# Reading a nanobody interface on ApaG

The nanobody covers a stretch of β-strands and neighboring loops on the protein ApaG, where hydrophobic side chains lie among polar and charged ones.

Target sequence: MKEFFQHAATTDGVTVRVAVNYLPEQSHPDAGKWFWVYHIRIENASHEPLRLRTRHWRITDGRGVVSHVDGEGVVGEQPLLAPGQSHDYVSGCPLTTPFGSMEGFYTFERADGEPAEVRIPFFPLAAPETAEGRSPR

Starting nanobody: QVQLQESGGGLVQAGGSLRLSCTTSGFTFRYYPPSWFRQAPGEEREFVGRISPSIDATRYADSVKGRFTISRDNAKNTFYLQMNSLKTEDTAVYYCAAYSILTNEMYWGQGTQVTVSS

Predicted starting complex, target first:
């Protein structure tokens, strides 16, 4: 059976799973544009309810340039995950190189208002060799 | 030029049904997951339902599970919220929305009022 999620990280009973795919129909390699879509599943296997408050991404392109994305919620939501619940969402990442990577963390709020940081696994962004375009490197 | 417009709101008796429509232009549902939100007076906007593009499934807020159904018609560039067994607590302005996985932006309609009387 082929696994849908290729990457996972667990922090204090909360697992973040990532499935990432290159999206050729939204990519234009000859114009220096590459695009990936990623599906996130967050599974709360802890014993406490947690509310997702913020996301924090570190995005590294194929030249080693790091960009940060920090924001409230995911896809317009700050979901509350009761014990045993999960939350899924889909989003995307453009790069100007045919490869790079993403990693980061979410900040959740516990019932007592204290923060809980949950890791997002590192995952590579890789275009197939036929879609590398005219990148200078 | 992403645009969303709701229609179908109005006054309905508790226990009744109502279907909202969201007519869209400037995007396809493949990259813009269709969503519904609502906002009651004096409250924050709350999530109602969304169609997930990668797992082809709908997700609903607990307060509406089993009563509300979201669906789409790609040929008409329209998606819907079927609301059954309505309660007075469902009274709100309902917004259709789409999240762009291409730009990471949320796009909102203007809202349509739903009023559920007892």
């Amino acid at each position: 059976m082929k696994e849908f999620f290729q990457h996972a990280a667990t922090t204090d009973g909360v697992t973040v799973r990532v499935a990432v795919n290159y999206l050729p129909e939204q990519s234009h390699p000859d114009a220096g544009k590459w695009f990936w879509v990623y599906h996130i599943r967050i599974e709360n296997a802890s014993h406490e309810p947690l509310r997702l408050r913020t996301r924090h991404w570190r995005i590294t392109d194929g030249r080693g340039v790091v960009s940060h994305v920090d924001g409230e919620g995911v896809v317009g939501e700050q979901p509350l995950l009761a014990p045993g619940q999960s939350h899924d969402y889909v989003s995307g990442c453009p790069l100007t190189t045919p490869f790079g990577s993403m990693e980061g963390f979410y900040t959740f709020e516990r019932a007592d208002g204290e923060p809980a940081e949950v890791r997002i696994p590192f995952f590579p962004l890789a275009a197939p060799e036929t879609a590398e375009g005219r990148s200078p490197r | 030029q992403v645009q969303l417009q709701e229609s179908g709101g109005g006054l309905v008796q508790a226990g009744g049904s109502l279907r909202l429509s969201c007519t869209t232009s400037g995007f396809t549902f493949r990259y813009y997951p269709p969503s519904w939100f609502r906002q009651a007076p004096g409250e924050e906007r709350e999530f109602v339902g969304r169609i997930s593009p990668s797992i082809d499934a709908t997700r609903y807020a607990d307060s509406v599970k089993g009563r509300f159904t979201i669906s789409r018609d790609n040929a008409k560039n329209t998606f819907y919220l079927q609301m059954n067994s309505l309660k007075t607590e469902d009274t709100a302005v309902y917004y259709c929305a789409a999240y762009s996985i291409l730009t990471n932006e949320m796009y909102w309609g203007q809202g349509t009022q739903v009023t559920v009387s007892s």

Every structure and binding change described here is a computed prediction, not a measurement. Residues are numbered sequentially along each chain, without an antibody scheme, and target residues are marked as ApaG's. Each mutant is compared with its parent, the best design so far, and only predicted gains are carried forward.

## R59H

What happens when histidine replaces R59 in CDR2?

Binding shows a predicted loss. R59 forms a salt bridge with ApaG E77, while the mutant cannot be placed reliably on the target. Histidine is shorter and mostly neutral, so it is probably a poor partner for that carboxylate.

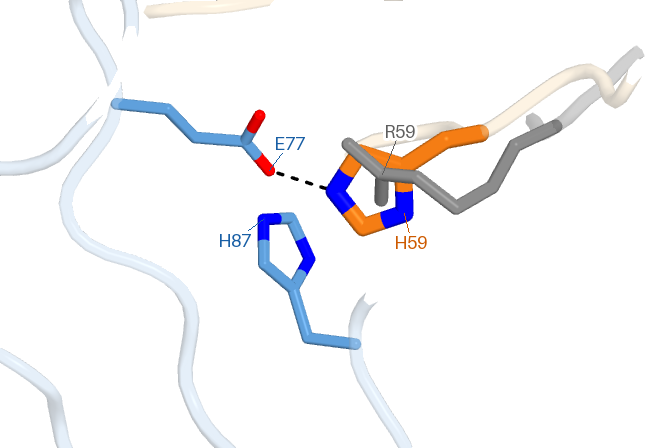
R59H near ApaG E77 and H87, with the old side chain gray, the new one orange and target residues blue. Only one of the repeated predictions is pictured each time, with dashes for its possible hydrogen bonds; the description keeps to bonds found in a majority of the models.

## Y99I

How does isoleucine fare in place of Y99 in CDR3?

It brings a predicted loss. Y99 rests against ApaG V75 and S91 and hydrogen-bonds to the serine. The mutant's binding position is uncertain, but losing both ring and hydroxyl is a plausible cause.

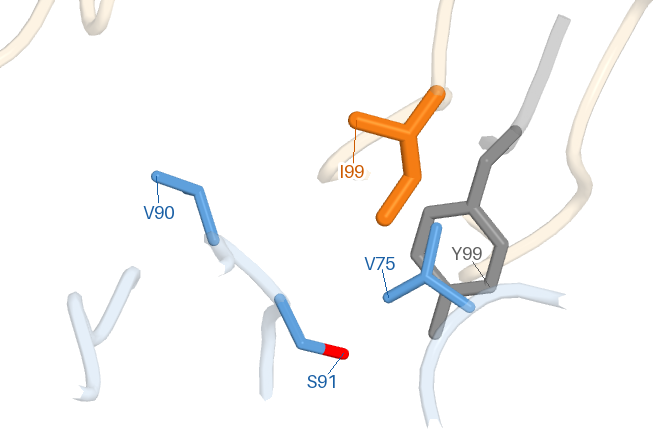
Y99I beside ApaG V75, V90 and S91.

## S54P

What does proline do at S54 in CDR2?

The result is a predicted loss. S54 touches ApaG V90, and no dependable complex emerges with proline. Its ring restricts the backbone and removes an amide hydrogen, which may distort the loop.

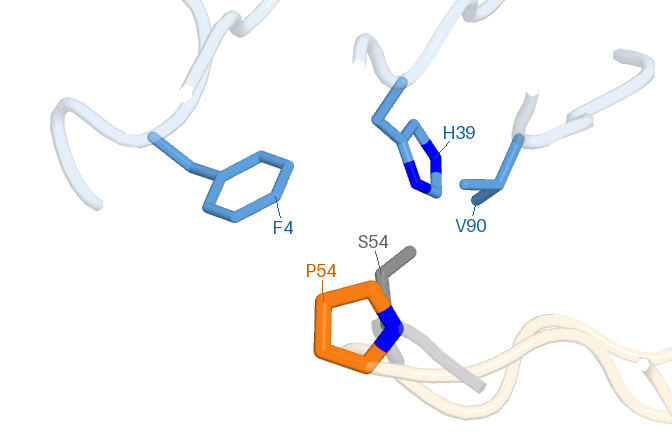
S54P with ApaG F4, H39 and V90.

## S54M and A57K

What follows when CDR2 takes methionine at 54 and lysine at 57?

A large predicted gain makes this mutant the parent. Where S54 meets ApaG V90, M54 reaches ApaG V37. A57 has no lasting contact, whereas K57 lies against ApaG D88, though also near the like-charged ApaG R41. Elsewhere, I55 picks up ApaG V90 and I101 leaves ApaG V37.

Methionine's flexible, nonpolar chain plausibly suits valine, and lysine suits aspartate, but this mutant cannot separate their contributions.

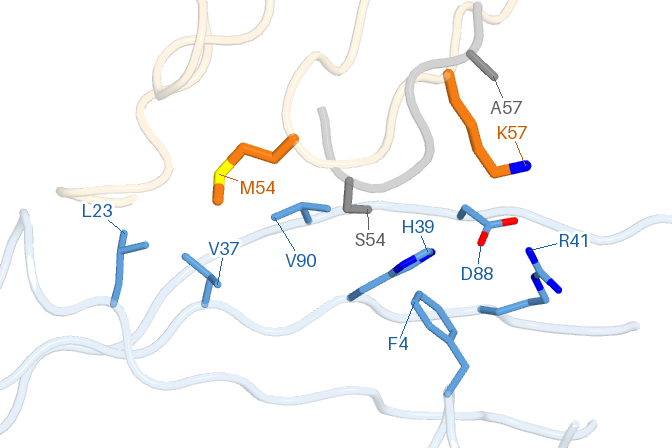
S54M and A57K among ApaG residues including V37, R41, D88 and V90.

## P33S

Does replacing P33 in CDR1 with serine matter?

Predicted binding is essentially unchanged. Neither residue keeps in touch with the target. K57 slips away from ApaG D88 and M106 from ApaG G76, apparently at little cost.

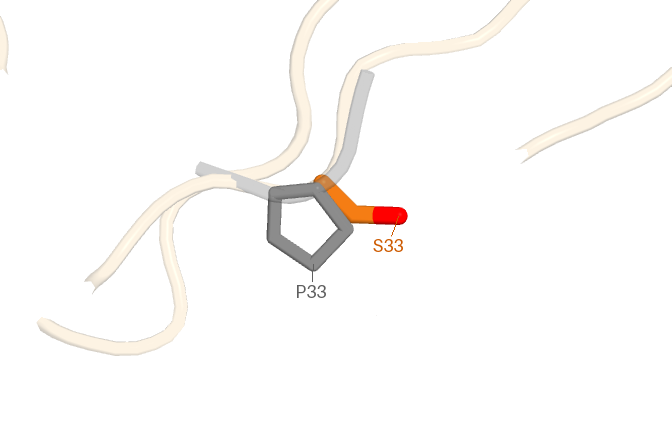
P33S, with no target residue near enough to draw.

## Y99I alongside M54 and K57

How does isoleucine at CDR3 position 99 fare in this parent?

Here the predicted loss is large. I99 still leans on ApaG V75, as tyrosine does, but the hydrogen bond to ApaG S91 disappears. Hydrophobic contact alone seems insufficient, although the ring's shape may matter along with its hydroxyl.

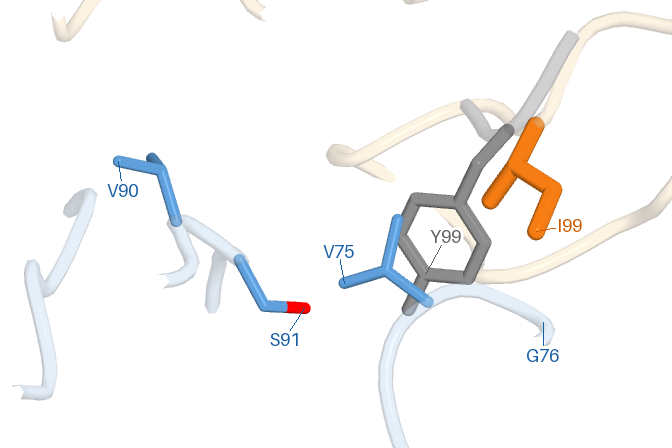
Y99I near ApaG V75, G76, V90 and S91.

## K57N and Y99Q

What if asparagine replaces K57 in CDR2 and glutamine replaces Y99 in CDR3?

Together they give a large predicted loss. The parent sets K57 against ApaG D88 and Y99 against ApaG V75, with a hydrogen bond to ApaG S91; the mutant has no trustworthy placement. Glutamine can hydrogen-bond but lacks tyrosine's reach and flat face. That may contribute, though neither replacement can be blamed alone.

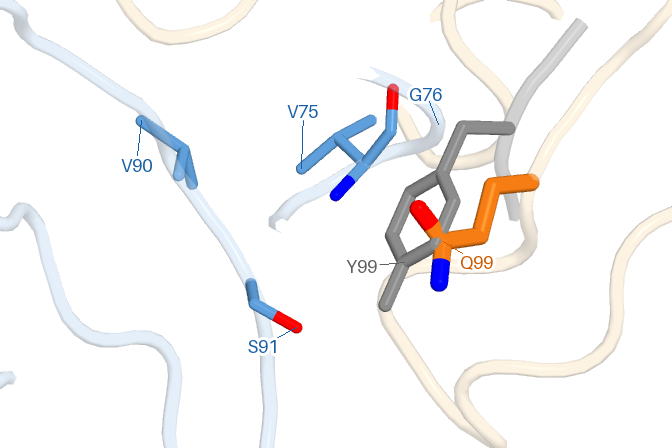
Y99Q with ApaG V75, G76, V90 and S91.

## L102Y

What does tyrosine do in place of L102 in CDR3?

Predicted binding stays about level. Both side chains lie against ApaG Q26 and F35, and tyrosine adds a hydrogen bond to the glutamine. Y99, I101 and M106 also gain contact with ApaG S91, F35 and V75, respectively. These additions leave the flat outcome unexplained.

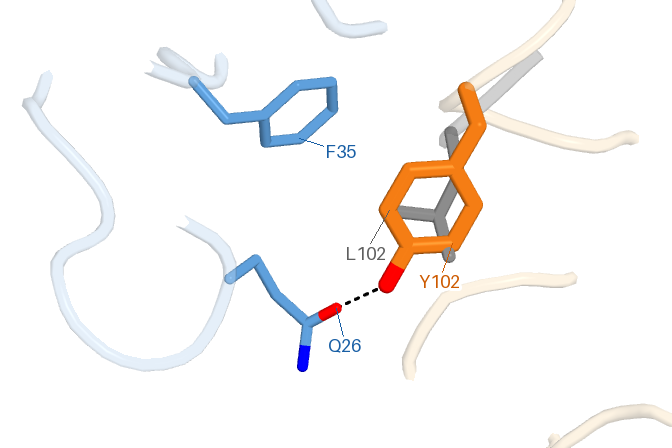
L102Y beside ApaG Q26 and F35.

## L102P

And what does proline do at the same position?

There is little predicted change. P102 only grazes ApaG Q26 and F35, leucine's partners, while Y99 gains contact with ApaG S91 and I101 with ApaG F35. Either close packing at 102 matters little or the neighbors compensate.

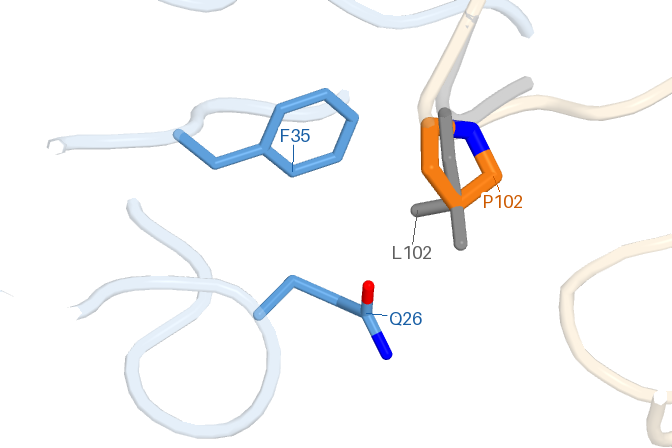
L102P near ApaG Q26 and F35.

## R50F and L102Y

How does phenylalanine at R50 in CDR2 combine with tyrosine at L102 in CDR3?

The mutant suffers a large predicted loss, and its contacts cannot be assigned with confidence. In the parent, L102 meets ApaG Q26 and F35, while R50 lies against ApaG V75 and E77, hydrogen-bonding to the valine's backbone and forming a salt bridge with the glutamate. Phenylalanine can make neither polar interaction. Since L102Y alone is neutral, R50F is the likely cause.

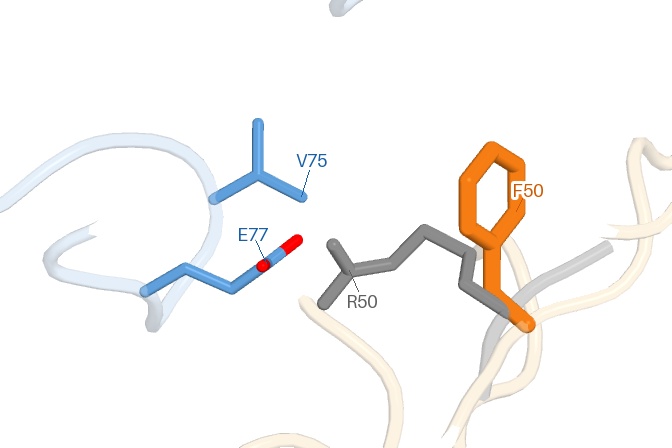
R50F, overlaid on the parent's pose, with ApaG V75 and E77.

## L102W

What comes of tryptophan at CDR3 position 102?

A loss is predicted. W102 keeps leucine's contacts with ApaG Q26 and F35. Y99 gains contact with ApaG S91, but I101 loses ApaG V90. Given that tyrosine and proline are tolerated, the bulkier indole may be unsettling its neighbor.

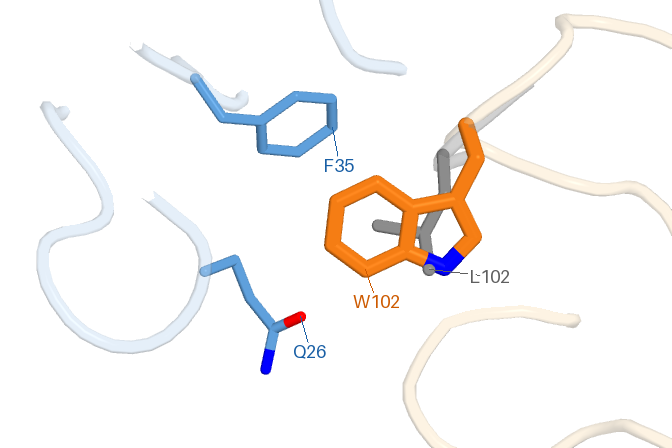
L102W next to ApaG Q26 and F35.

## S52I

What happens when isoleucine replaces S52 in CDR2?

This yields a predicted gain, and the mutant becomes the parent. Serine makes no persistent contact, but I52 settles against ApaG V90, probably burying more of that hydrophobic side chain. K57 also acquires a salt bridge with ApaG D88, while R50 loses its packing against ApaG E77 but keeps the charge pairing.

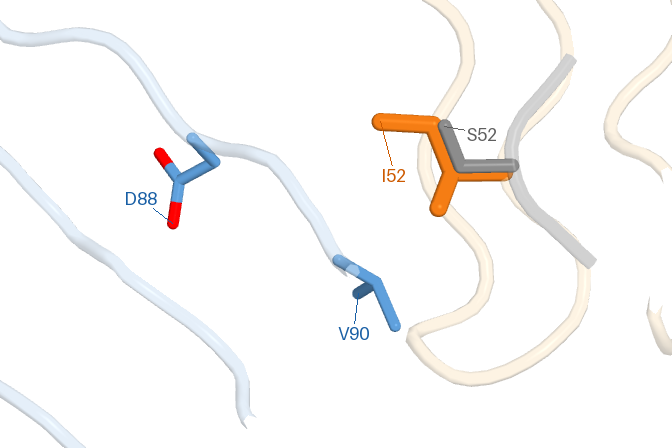
S52I beside ApaG D88 and V90.

## Y31G and I55W

What is the effect of glycine at Y31 in CDR1 together with tryptophan at I55 in CDR2?

The pair produces a large predicted loss. In the parent, Y31 covers ApaG L23 and Q26 and hydrogen-bonds to ApaG E25, while I55 sits on ApaG H39 and V90. The mutant's arrangement is unresolved. Glycine removes a side chain entirely and tryptophan may crowd the strands, so either or both could be responsible.

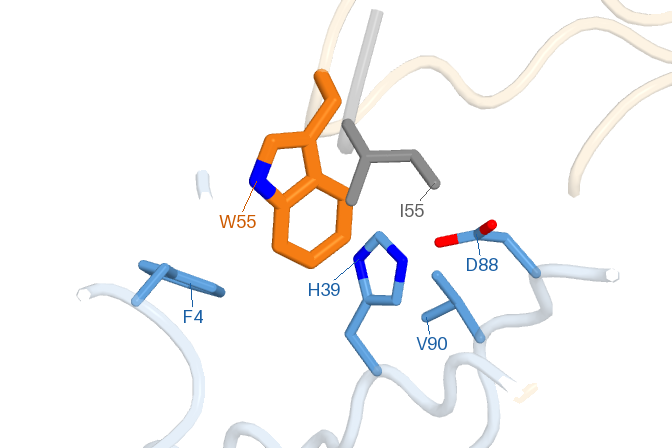
I55W among ApaG F4, H39, D88 and V90.

## N104Q

What does lengthening N104 in CDR3 to glutamine do?

It gives a predicted gain, making this mutant the parent. N104 hydrogen-bonds to ApaG S91 and the backbone of ApaG G92, and Q104 keeps only the backbone bond. However, framework F37 now touches ApaG E77, Y99 packs against ApaG S91 and I101 reaches ApaG F35, though R59 stops packing against ApaG H87. The longer side chain may let the surrounding residues seat more closely.

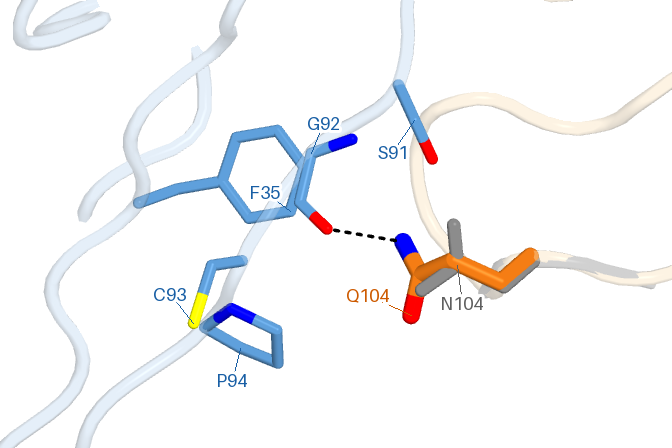
N104Q with ApaG F35, S91, G92, C93 and P94.

## I55R

How does arginine fare in place of I55 in CDR2?

The outcome is a predicted loss. R55 retains ApaG H39, touches ApaG F4 and forms a salt bridge with ApaG D88. It also gives up ApaG V90 and approaches the positive ApaG R41, while K57 loses its packing against the aspartate. Repulsion and lost hydrophobic contact probably outweigh the new charge pair.

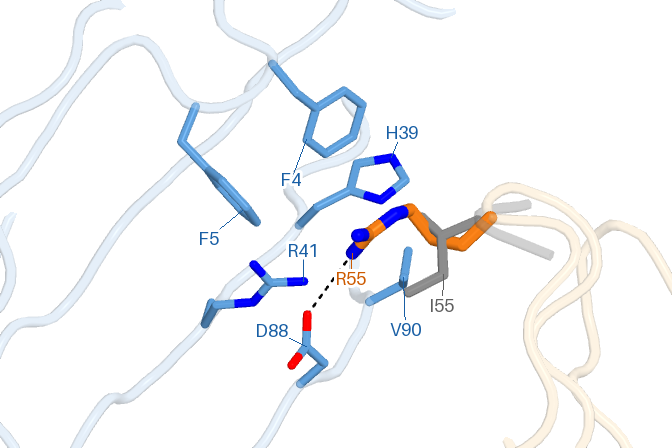
I55R amid ApaG residues including F4, H39, R41, D88 and V90.

## I101V

What if I101 in CDR3 is shortened to valine?

Modelled binding holds roughly steady. V101 stays against ApaG V90 and S91 but no longer reaches ApaG F35. A branched hydrophobic side chain on that strand seems sufficient without the phenylalanine contact.

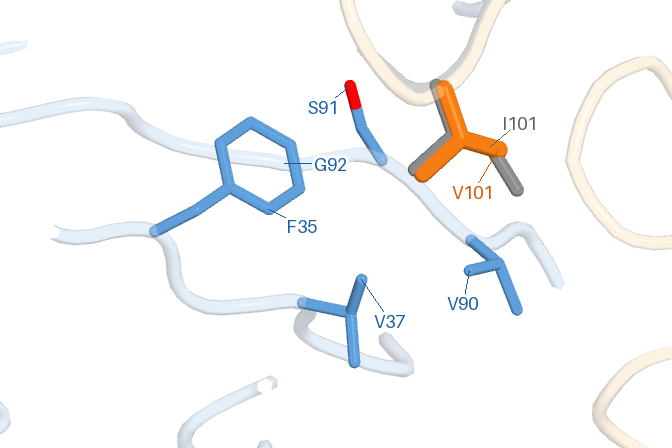
I101V near ApaG F35, V37, V90, S91 and G92.

## K57L

What happens when leucine replaces K57 in CDR2?

Neither a clear gain nor a clear loss is predicted. L57 still lies against ApaG D88, but the salt bridge goes, as does the like charge beside ApaG R41. The lost attraction and the relieved repulsion may roughly cancel.

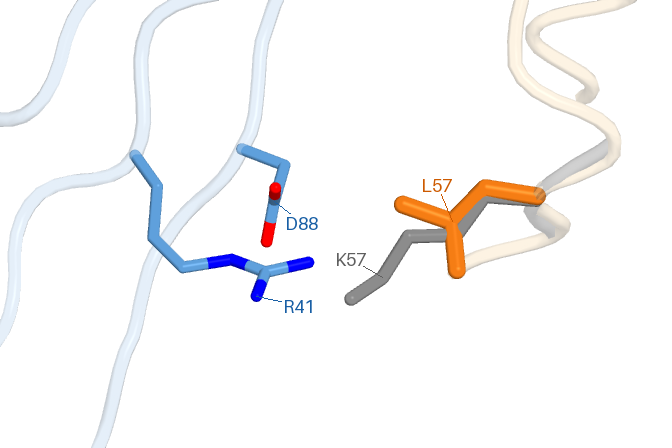
K57L beside ApaG R41 and D88.

## What ApaG wants from a binder

The best design carries S52I, S54M, A57K and N104Q, with a large predicted gain over the start and a confidently modelled interface.

Its sequence: QVQLQESGGGLVQAGGSLRLSCTTSGFTFRYYPPSWFRQAPGEEREFVGRIIPMIDKTRYADSVKGRFTISRDNAKNTFYLQMNSLKTEDTAVYYCAAYSILTQEMYWGQGTQVTVSS

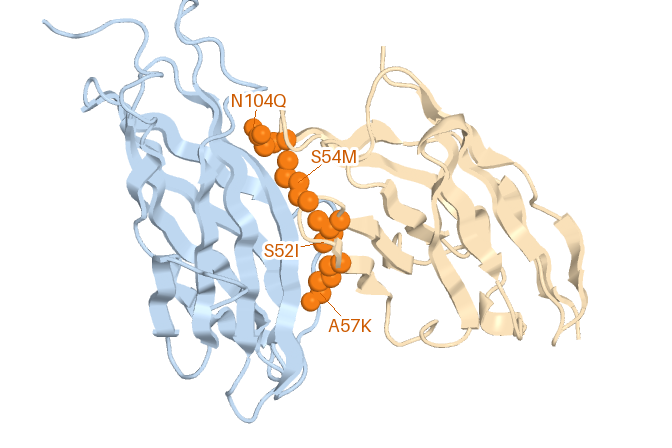
The whole final complex, with ApaG pale blue, the nanobody pale orange and side chains that differ from the start as orange spheres.

The predictions favor hydrophobic coverage of the strands: I52 and I55 around ApaG V90, isoleucine or valine at 101, and M54 on ApaG V37, whose benefit is seen only together with K57. They also favor well-placed polar groups, with arginines at 50 and 59 facing ApaG E77, tyrosine at 99 bonding to ApaG S91, and glutamine at 104 reaching the backbone of ApaG G92. Y31 covers the loop around ApaG E25, although its contribution is not isolated.

Position 57 accepts lysine or leucine, and 102 accepts leucine, tyrosine or proline. The predictions disfavor proline at 54, arginine at 55, tryptophan at 102, and the tested replacements of R50, R59 and Y99. An added hydrogen bond or salt bridge does not guarantee a predicted gain, so each replacement is best judged together with its effects on neighboring residues.